Engineer: The target is the glutaredoxin-like protein from Methanocella.

Target sequence: MPDVKIYTQPSCGYCNQLKEYLQKHNISFEDKDITKDRTAMDELIHKYKVRATPLLVYGDKTIVGFNPDEINKVLGSEAGQQAEAGAK

Starting antibody Fv: VH: EVQLVQSGAEVKKPGESLKISCKGSGYTFTNDDIGWVRQMPGKGLEWMGDISPYSGGTTYSEKFKVQVTISADKSISTAYLQWSSLKASDTAMYYCARLPWLKDSPYLLQIKYWGQGTLVTVSS VL: DIVMTQTPLSLSVTPGQPASISCRSSQSVMTSDGINGLHWYLQKPGQSPQLLIYKASNRYSGVPDRFSGSGSGTDFTLKISRVEAEDVGVYYCSQSLHSPVTFGQGTKVEIK

Co-folded model of the target and the binder:
Amino acid sequence: MPDVKIYTQPSCGYCNQLKEYLQKHNISFEDKDITKDRTAMDELIHKYKVRATPLLVYGDKTIVGFNPDEINKVLGSEAGQQAEAGAK
Amino acid sequence: EVQLVQSGAEVKKPGESLKISCKGSGYTFTNDDIGWVRQMPGKGLEWMGDISPYSGGTTYSEKFKVQVTISADKSISTAYLQWSSLKASDTAMYYCARLPWLKDSPYLLQIKYWGQGTLVTVSS
Amino acid sequence: DIVMTQTPLSLSVTPGQPASISCRSSQSVMTSDGINGLHWYLQKPGQSPQLLIYKASNRYSGVPDRFSGSGSGTDFTLKISRVEAEDVGVYYCSQSLHSPVTFGQGTKVEIK
């Protein structure tokens, strides 16, 4: 199982940007579509206590929304993330 | 066309049980959560909790977690707010609200649809 | 639960004058990409609440442009540039980013 999980919806623009970002930077992730997966929807609302997508989860750390700087901080401190160095 | 119709006003005594209802129409009931809001006389709005009619999952605000039960019967498109033993301090207006975020918005909730309110009066 | 604090709790305004209402949250209600899950509602006398402003600064359909919202993170403001008689009622801020949804105490706006 990839260490990165994301909670998404099909028509969510920031969710699509997050997926593209992770793919371009060769970061493996599990995509949990809350519109198809009832357990994923319950996790978002009841475990992580947010009503927003995308949600990125890495260990005990979470990011609500799409922010490359935050992703690099979270993944770089744990997994040696290099995405920010090439983003410009 | 979206409507939330609540059950009628209630006059009760302390210690009695009560179950009030909120019926949704004009949309697919299981697509959106239903929230409950209390407004004590002359006071502000308080979020009590919400339910997914799809999964049965509930979230309660800490203040109301042990005081009420929120439930739904999706077969009749109805959500419920229930007390096992009413107190005089439960005297309030109770609104239901449709939370359409998960199907109509990519990630954030604004409440467009409110029920008409159910007045509950608890007096000895 | 996230505490929302409004100030003032009451305003008495001469018709045509501005009004300003502050809302502060106990934690940030902003996503990492800068979207604020903060909304403003008006409850007119005898009515259910109605949506005025969503995501801090967006006017809901049909809301006059004399209403504006601003702020980010933990501090938000609702302004009415010229108060009219139809604007009387109680104004609430609400956050919906974190579960459960929470409301401010309300600000009653009256015409003097």

Analyst: All structures and binding changes here are computational predictions, not measurements.

Engineer: With each chain numbered sequentially and target residues unprefixed, what does H:G57E do in CDR-H2?

Analyst: It is predicted to be beneficial and becomes the running best. Glycine only grazes H46, whereas glutamate rests against it, probably adding useful contact with that helix. Elsewhere, L:S32 gains a hydrogen bond to the G65 backbone, and L:I35 meets Y14.

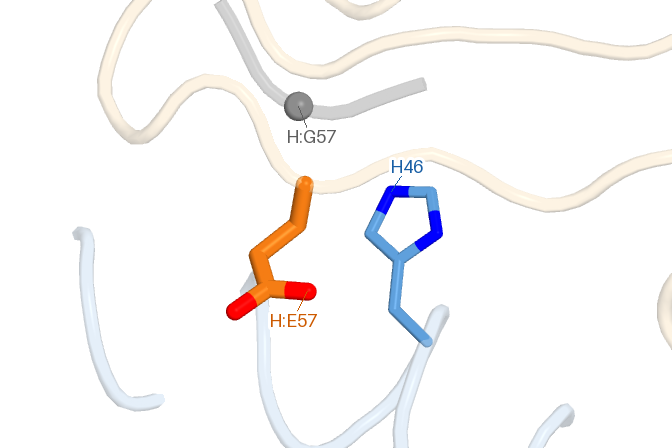
H:G57E beside H46, with the old side chain gray, the new one orange and target residues blue. Here and below, any dashes link polar atoms that lie close in one sampled model; the discussion ignores those that don't recur across predictions.

Engineer: What about H:Y54R in the same loop?

Analyst: That mutant is a poorer predicted binder. Tyrosine lies against R38. Arginine keeps that contact, reaches M41 and forms a salt bridge with D42, but its positive charge beside R38 may outweigh those gains.

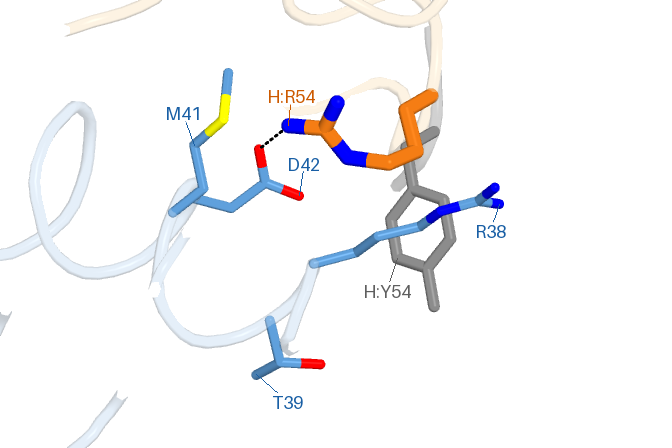
H:Y54R with R38, T39, M41 and D42.

Engineer: And L:T31V, in CDR-L1?

Analyst: It is expected to reduce affinity. Valine touches V64 as threonine does, but neighboring L:S32 loses its hydrogen bonds to the V64 backbone, while gaining one to F66. The side chains are similar in size, so threonine's hydroxyl may help position the loop.

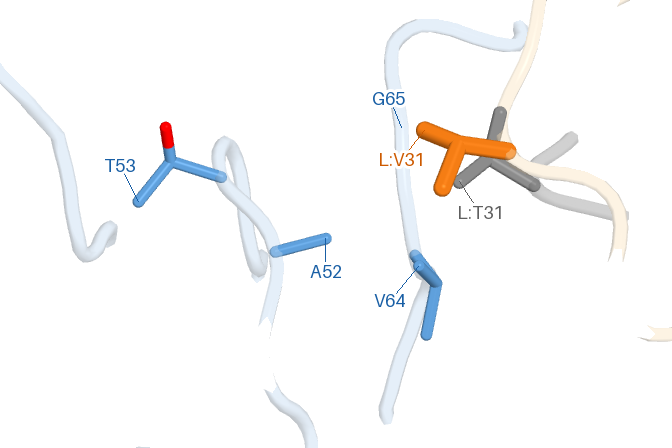
L:T31V with A52, T53, V64 and G65.

Engineer: How does L:S32R fare next door?

Analyst: It comes out far behind in the prediction. Serine hydrogen-bonds with V64, G65 and N67; arginine merely leans on G65 and N67. A long side chain seems unable to nestle against the target backbone in the same way.

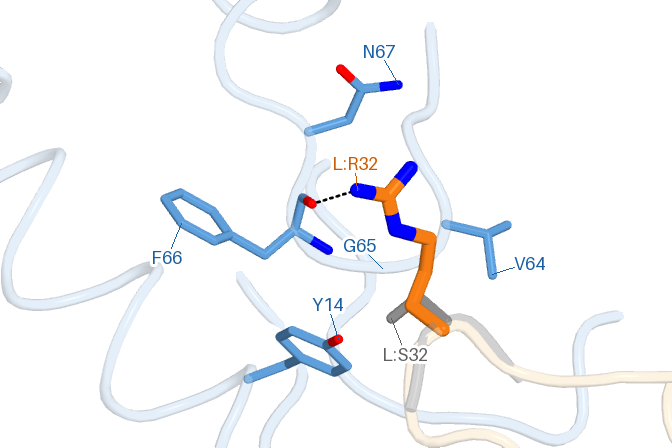
L:S32R near V64, G65 and N67, with the old binder laid onto the new pose.

Engineer: Back in CDR-H2, what does H:S55K do?

Analyst: It is expected to enhance affinity and joins H:G57E in the running best. Serine's hydrogen bond to D42 gives way to one from lysine to T39, and H:E57 settles against D42. Lysine's reach, and perhaps its charge near these acids, may suit the site.

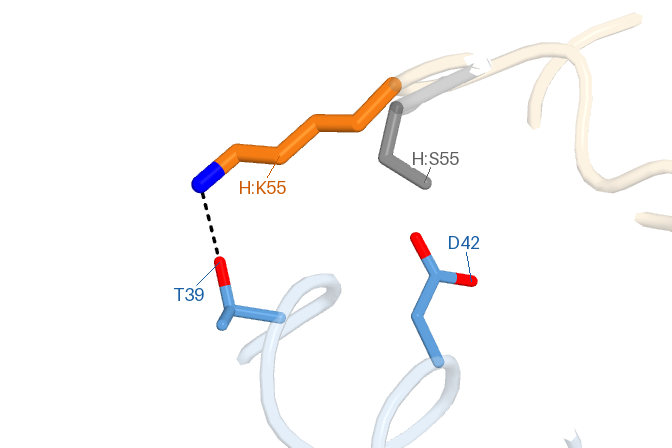
H:S55K with T39 and D42.

Engineer: What happens with L:S32D in CDR-L1?

Analyst: This is predicted to be strongly deleterious. Aspartate keeps the hydrogen bonds with V64 and N67 and adds packing against I63 and V64, but loses the G65 bond and the packing against N67. Placing a charge so near backbone carbonyls may be costly.

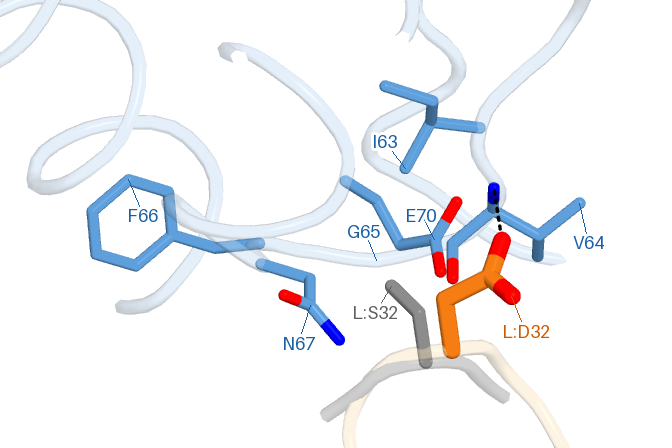
L:S32D with I63, V64, G65 and N67.

Engineer: And H:S52N in CDR-H2?

Analyst: It is expected to be a weaker binder. Both residues hydrogen-bond to D42, so the direct contact does not explain it. The negative charge of H:E57 now lies close to D42, which may contribute.

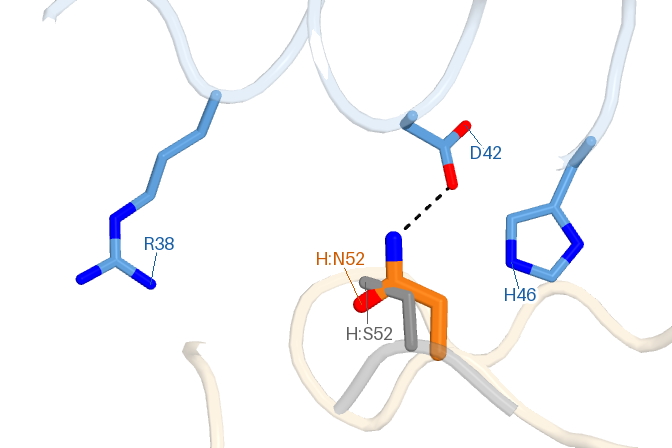
H:S52N with R38, D42 and H46.

Engineer: What about H:Y54R+L:S32G+L:D33S, spanning CDR-H2 and CDR-L1?

Analyst: It is a much poorer predicted binder, with no reliable placement on the target. The mutations remove the ring against R38, the hydroxyl bonding to the target backbone, and the aspartate contacting Y14, G65 and F66. Their shares cannot be separated, though H:Y54R is already unfavorable alone.

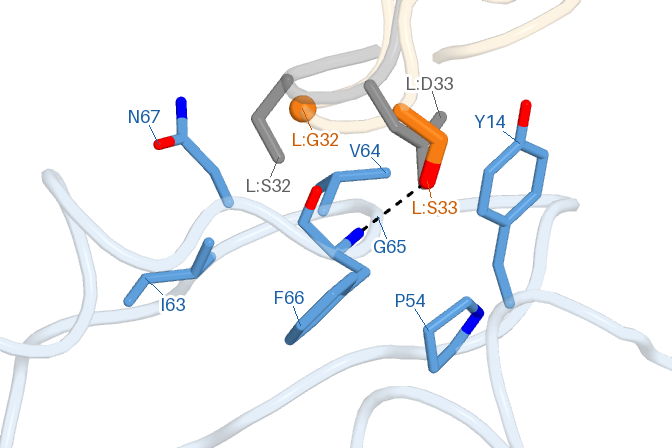
L:S32G+L:D33S with Y14, V64, G65, F66 and N67.

Engineer: How does L:T31V do now that H:S55K is present?

Analyst: It falls far behind in the prediction. Threonine sits against V64, but this mutant's pose is too uncertain to say what valine touches. The direction agrees with the earlier result.

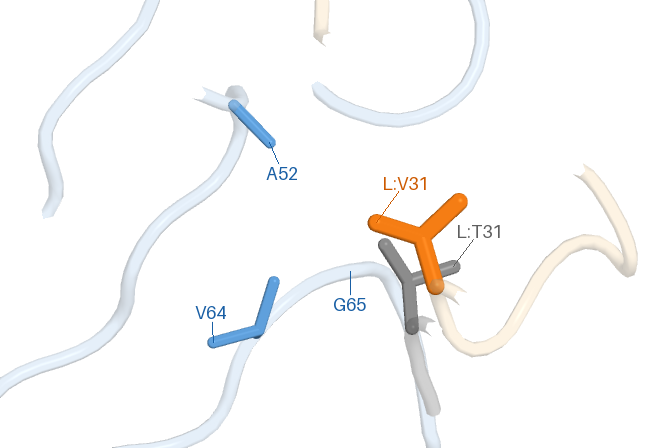
L:T31V with A52, V64 and G65.

Engineer: And L:T31I at that position?

Analyst: It is expected to reduce affinity sharply. Isoleucine hardly reaches V64, and L:S32 loses its hydrogen bonds to V64 and G65. As with valine, a purely hydrophobic side chain appears to unsettle its neighbor.

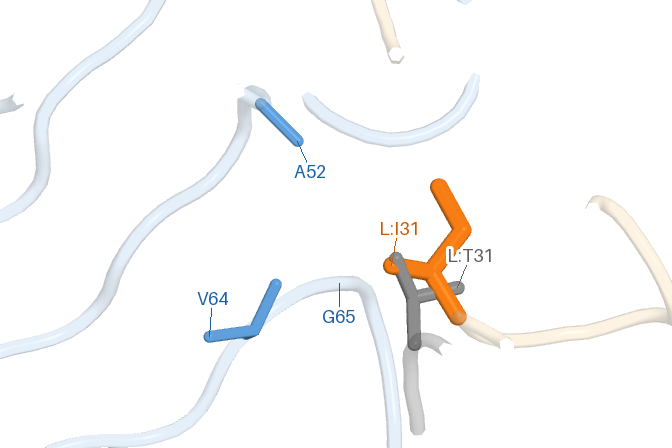
L:T31I with A52, V64 and G65.

Engineer: What comes of H:T59N+H:W101E+L:S99W, in CDR-H2, CDR-H3 and CDR-L3?

Analyst: The combination is predicted to be strongly deleterious. H:N59 keeps the H46 hydrogen bond and adds one to K49. However, H:W101 covers I34, M41 and L44, while glutamate finds no lasting partner. L:W99 still touches K49 but loses serine's bonds to the I45 and K49 backbones. Uncovering the hydrophobic patch is a plausible cause, though not an isolated one.

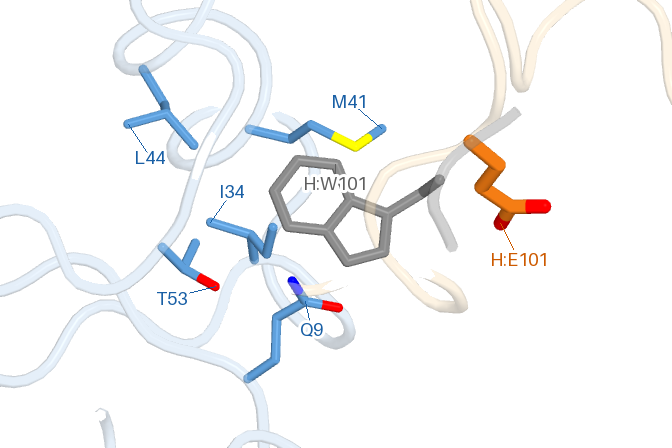
H:W101E with Q9, I34, M41 and L44.

Engineer: What does H:Y54F do in CDR-H2?

Analyst: It is predicted to be neutral, so the running best keeps tyrosine. Phenylalanine lies against R38 just as tyrosine does, suggesting that the ring matters more than the hydroxyl.

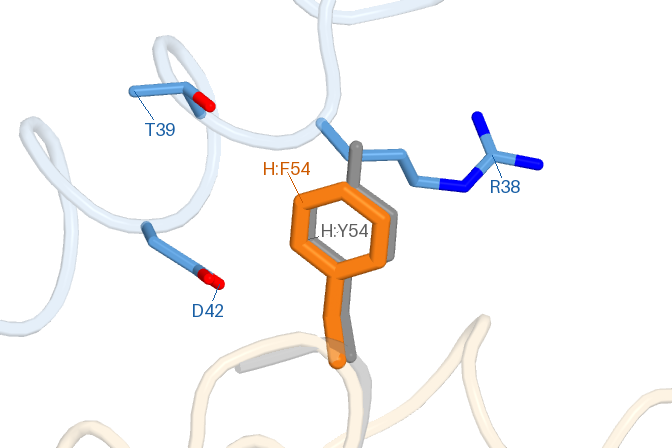
H:Y54F with R38, T39 and D42.

Engineer: And the charge reversal L:D33R in CDR-L1?

Analyst: A much weaker binder is expected. Aspartate fits against Y14 and G65 and hydrogen-bonds to the F66 backbone. Arginine is longer and cannot replace it as a hydrogen-bond acceptor, but without a dependable pose that explanation is tentative.

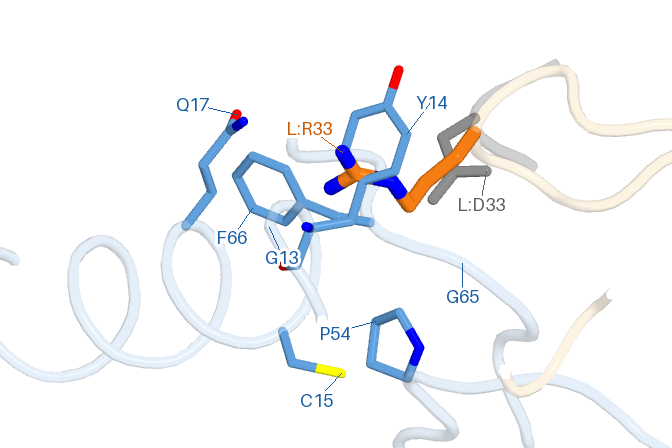
L:D33R near Y14, G65 and F66, with the mutant laid onto the earlier design's pose.

Engineer: How about H:K103L+H:S105D+H:Q110F, all in CDR-H3?

Analyst: This mutant comes out ahead in the prediction and becomes the running best. H:K103 only brushes Q9 and S11, whereas leucine's backbone hydrogen-bonds to S11, and H:P106 gains contact with C12. The other mutated positions make no steady target contact before or after. The loop may sit better, but no single mutation can be credited.

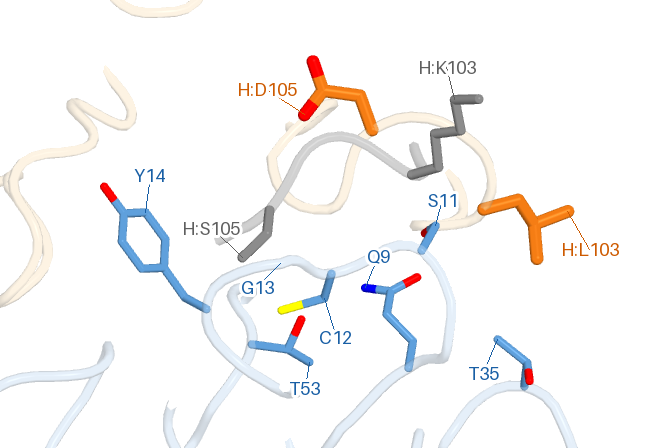
H:K103L+H:S105D with Q9, S11 and C12.

Engineer: What about H:Y54H+H:L103D+L:H98W, across CDR-H2, CDR-H3 and CDR-L3?

Analyst: It is a better predicted binder, and all three mutations carry forward. H:H54 keeps a ring against R38 and adds a hydrogen bond to D42. L:W98 lies on V50 and V64, where histidine only skims K49 and V50. These gains may together outweigh the loss of the S11 bond at H:D103 and of the salt bridge between H:D33 and R51.

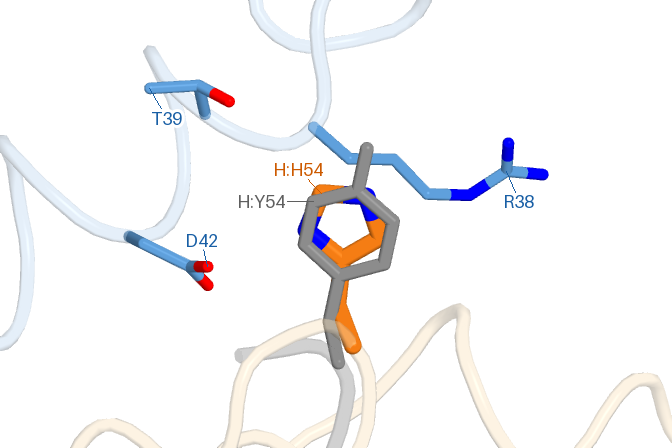
H:Y54H with R38, T39 and D42.

Engineer: And L:S96D+L:W98P+L:P100E, within CDR-L3?

Analyst: That set is expected to reduce affinity greatly. L:P98 makes a backbone hydrogen bond with R51 but gives up tryptophan's contact with V50 and V64. Neither acid pairs with R51, which the original residues only graze. The whole pose shifts, perhaps because moving a proline reshapes the loop.

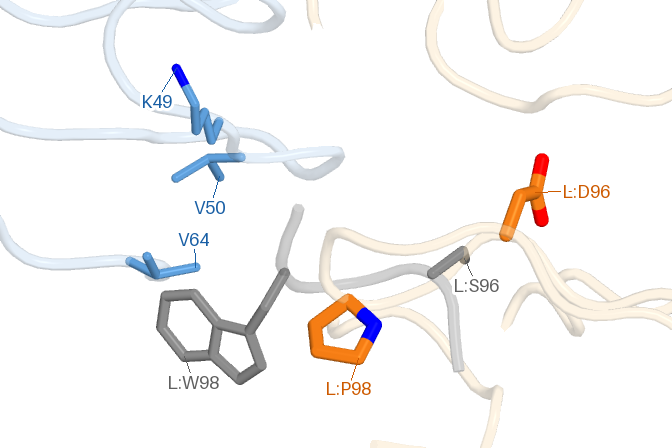
L:W98P+L:S96D with K49, V50 and V64.

Engineer: What does H:D50Y+H:Y107F+L:S32I do, in CDR-H2, CDR-H3 and CDR-L1?

Analyst: It is a far poorer predicted binder. H:Y50 trades the R51 salt bridge for contact with H46. H:F107 leaves C12 and Y14 for L44, R51, A52 and T53, losing tyrosine's hydrogen bonds to G13 and T53. L:I32 retains the backbone pairing with V64 but loses serine's other hydrogen bonds. Any of these polar losses could contribute.

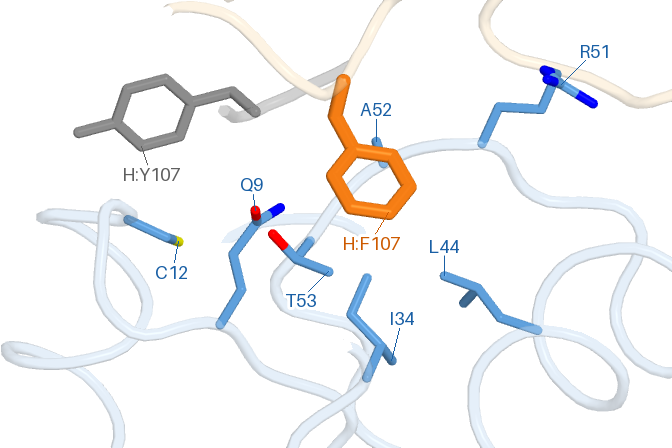
H:Y107F with C12, L44, R51, A52 and T53.

Engineer: And H:K55T+H:P106L+L:S99E, in CDR-H2, CDR-H3 and CDR-L3?

Analyst: It comes out behind in the prediction. L:E99 turns serine's hydrogen bond to R51 into a salt bridge, and H:T55 bonds to D42 instead of T39. H:L106 loses proline's backbone bonds to Q9 and T53 and its snug fit against S11 and C12. Proline's rigidity may matter, though this mutant does not isolate it.

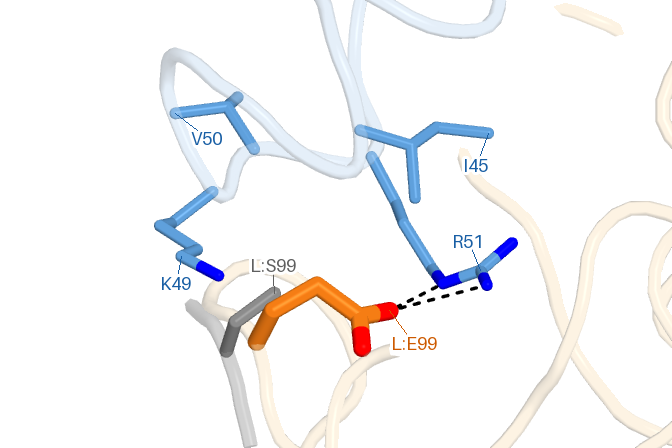
L:S99E with I45, K49, V50 and R51.

Engineer: Which design is best overall?

Analyst: The one carrying H:Y54H+H:S55K+H:G57E+H:K103D+H:S105D+H:Q110F+L:H98W. It is a far better predicted binder than the start, with a confidently modelled interface.

Its sequence: VH: EVQLVQSGAEVKKPGESLKISCKGSGYTFTNDDIGWVRQMPGKGLEWMGDISPHKGETTYSEKFKVQVTISADKSISTAYLQWSSLKASDTAMYYCARLPWLDDDPYLLFIKYWGQGTLVTVSS VL: DIVMTQTPLSLSVTPGQPASISCRSSQSVMTSDGINGLHWYLQKPGQSPQLLIYKASNRYSGVPDRFSGSGSGTDFTLKISRVEAEDVGVYYCSQSLWSPVTFGQGTKVEIK

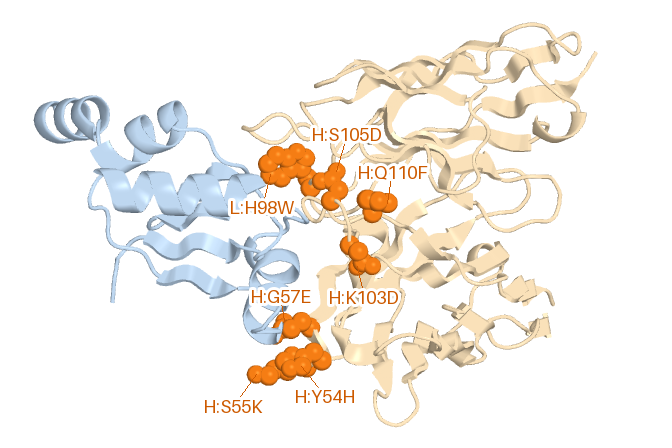
The final complex, with the target pale blue, the binder pale orange and side chains that differ from the start as orange spheres.

Engineer: What does this target want from a binder?

Analyst: Along V64 to N67, the predictions favor short polar side chains: L:T31, L:S32 and L:D33. On the helix from R38 to H46, they favor serine at H:52, a ring at H:54, and the longer reach of H:K55 and H:E57, each supported by single mutations.

Less certainly, since the evidence comes from combinations, they favor H:W101 over I34, M41 and L44, L:W98 over V50 and V64, H:P106 and H:Y107 near C12, and acidic H:D50 paired with R51.

They disfavor hydrophobic replacements for L:T31, charge or bulk at L:32, and arginine at L:33 or H:54. A new salt bridge does not by itself ensure better predicted binding; preserving backbone hydrogen bonds and hydrophobic cover appears to matter more.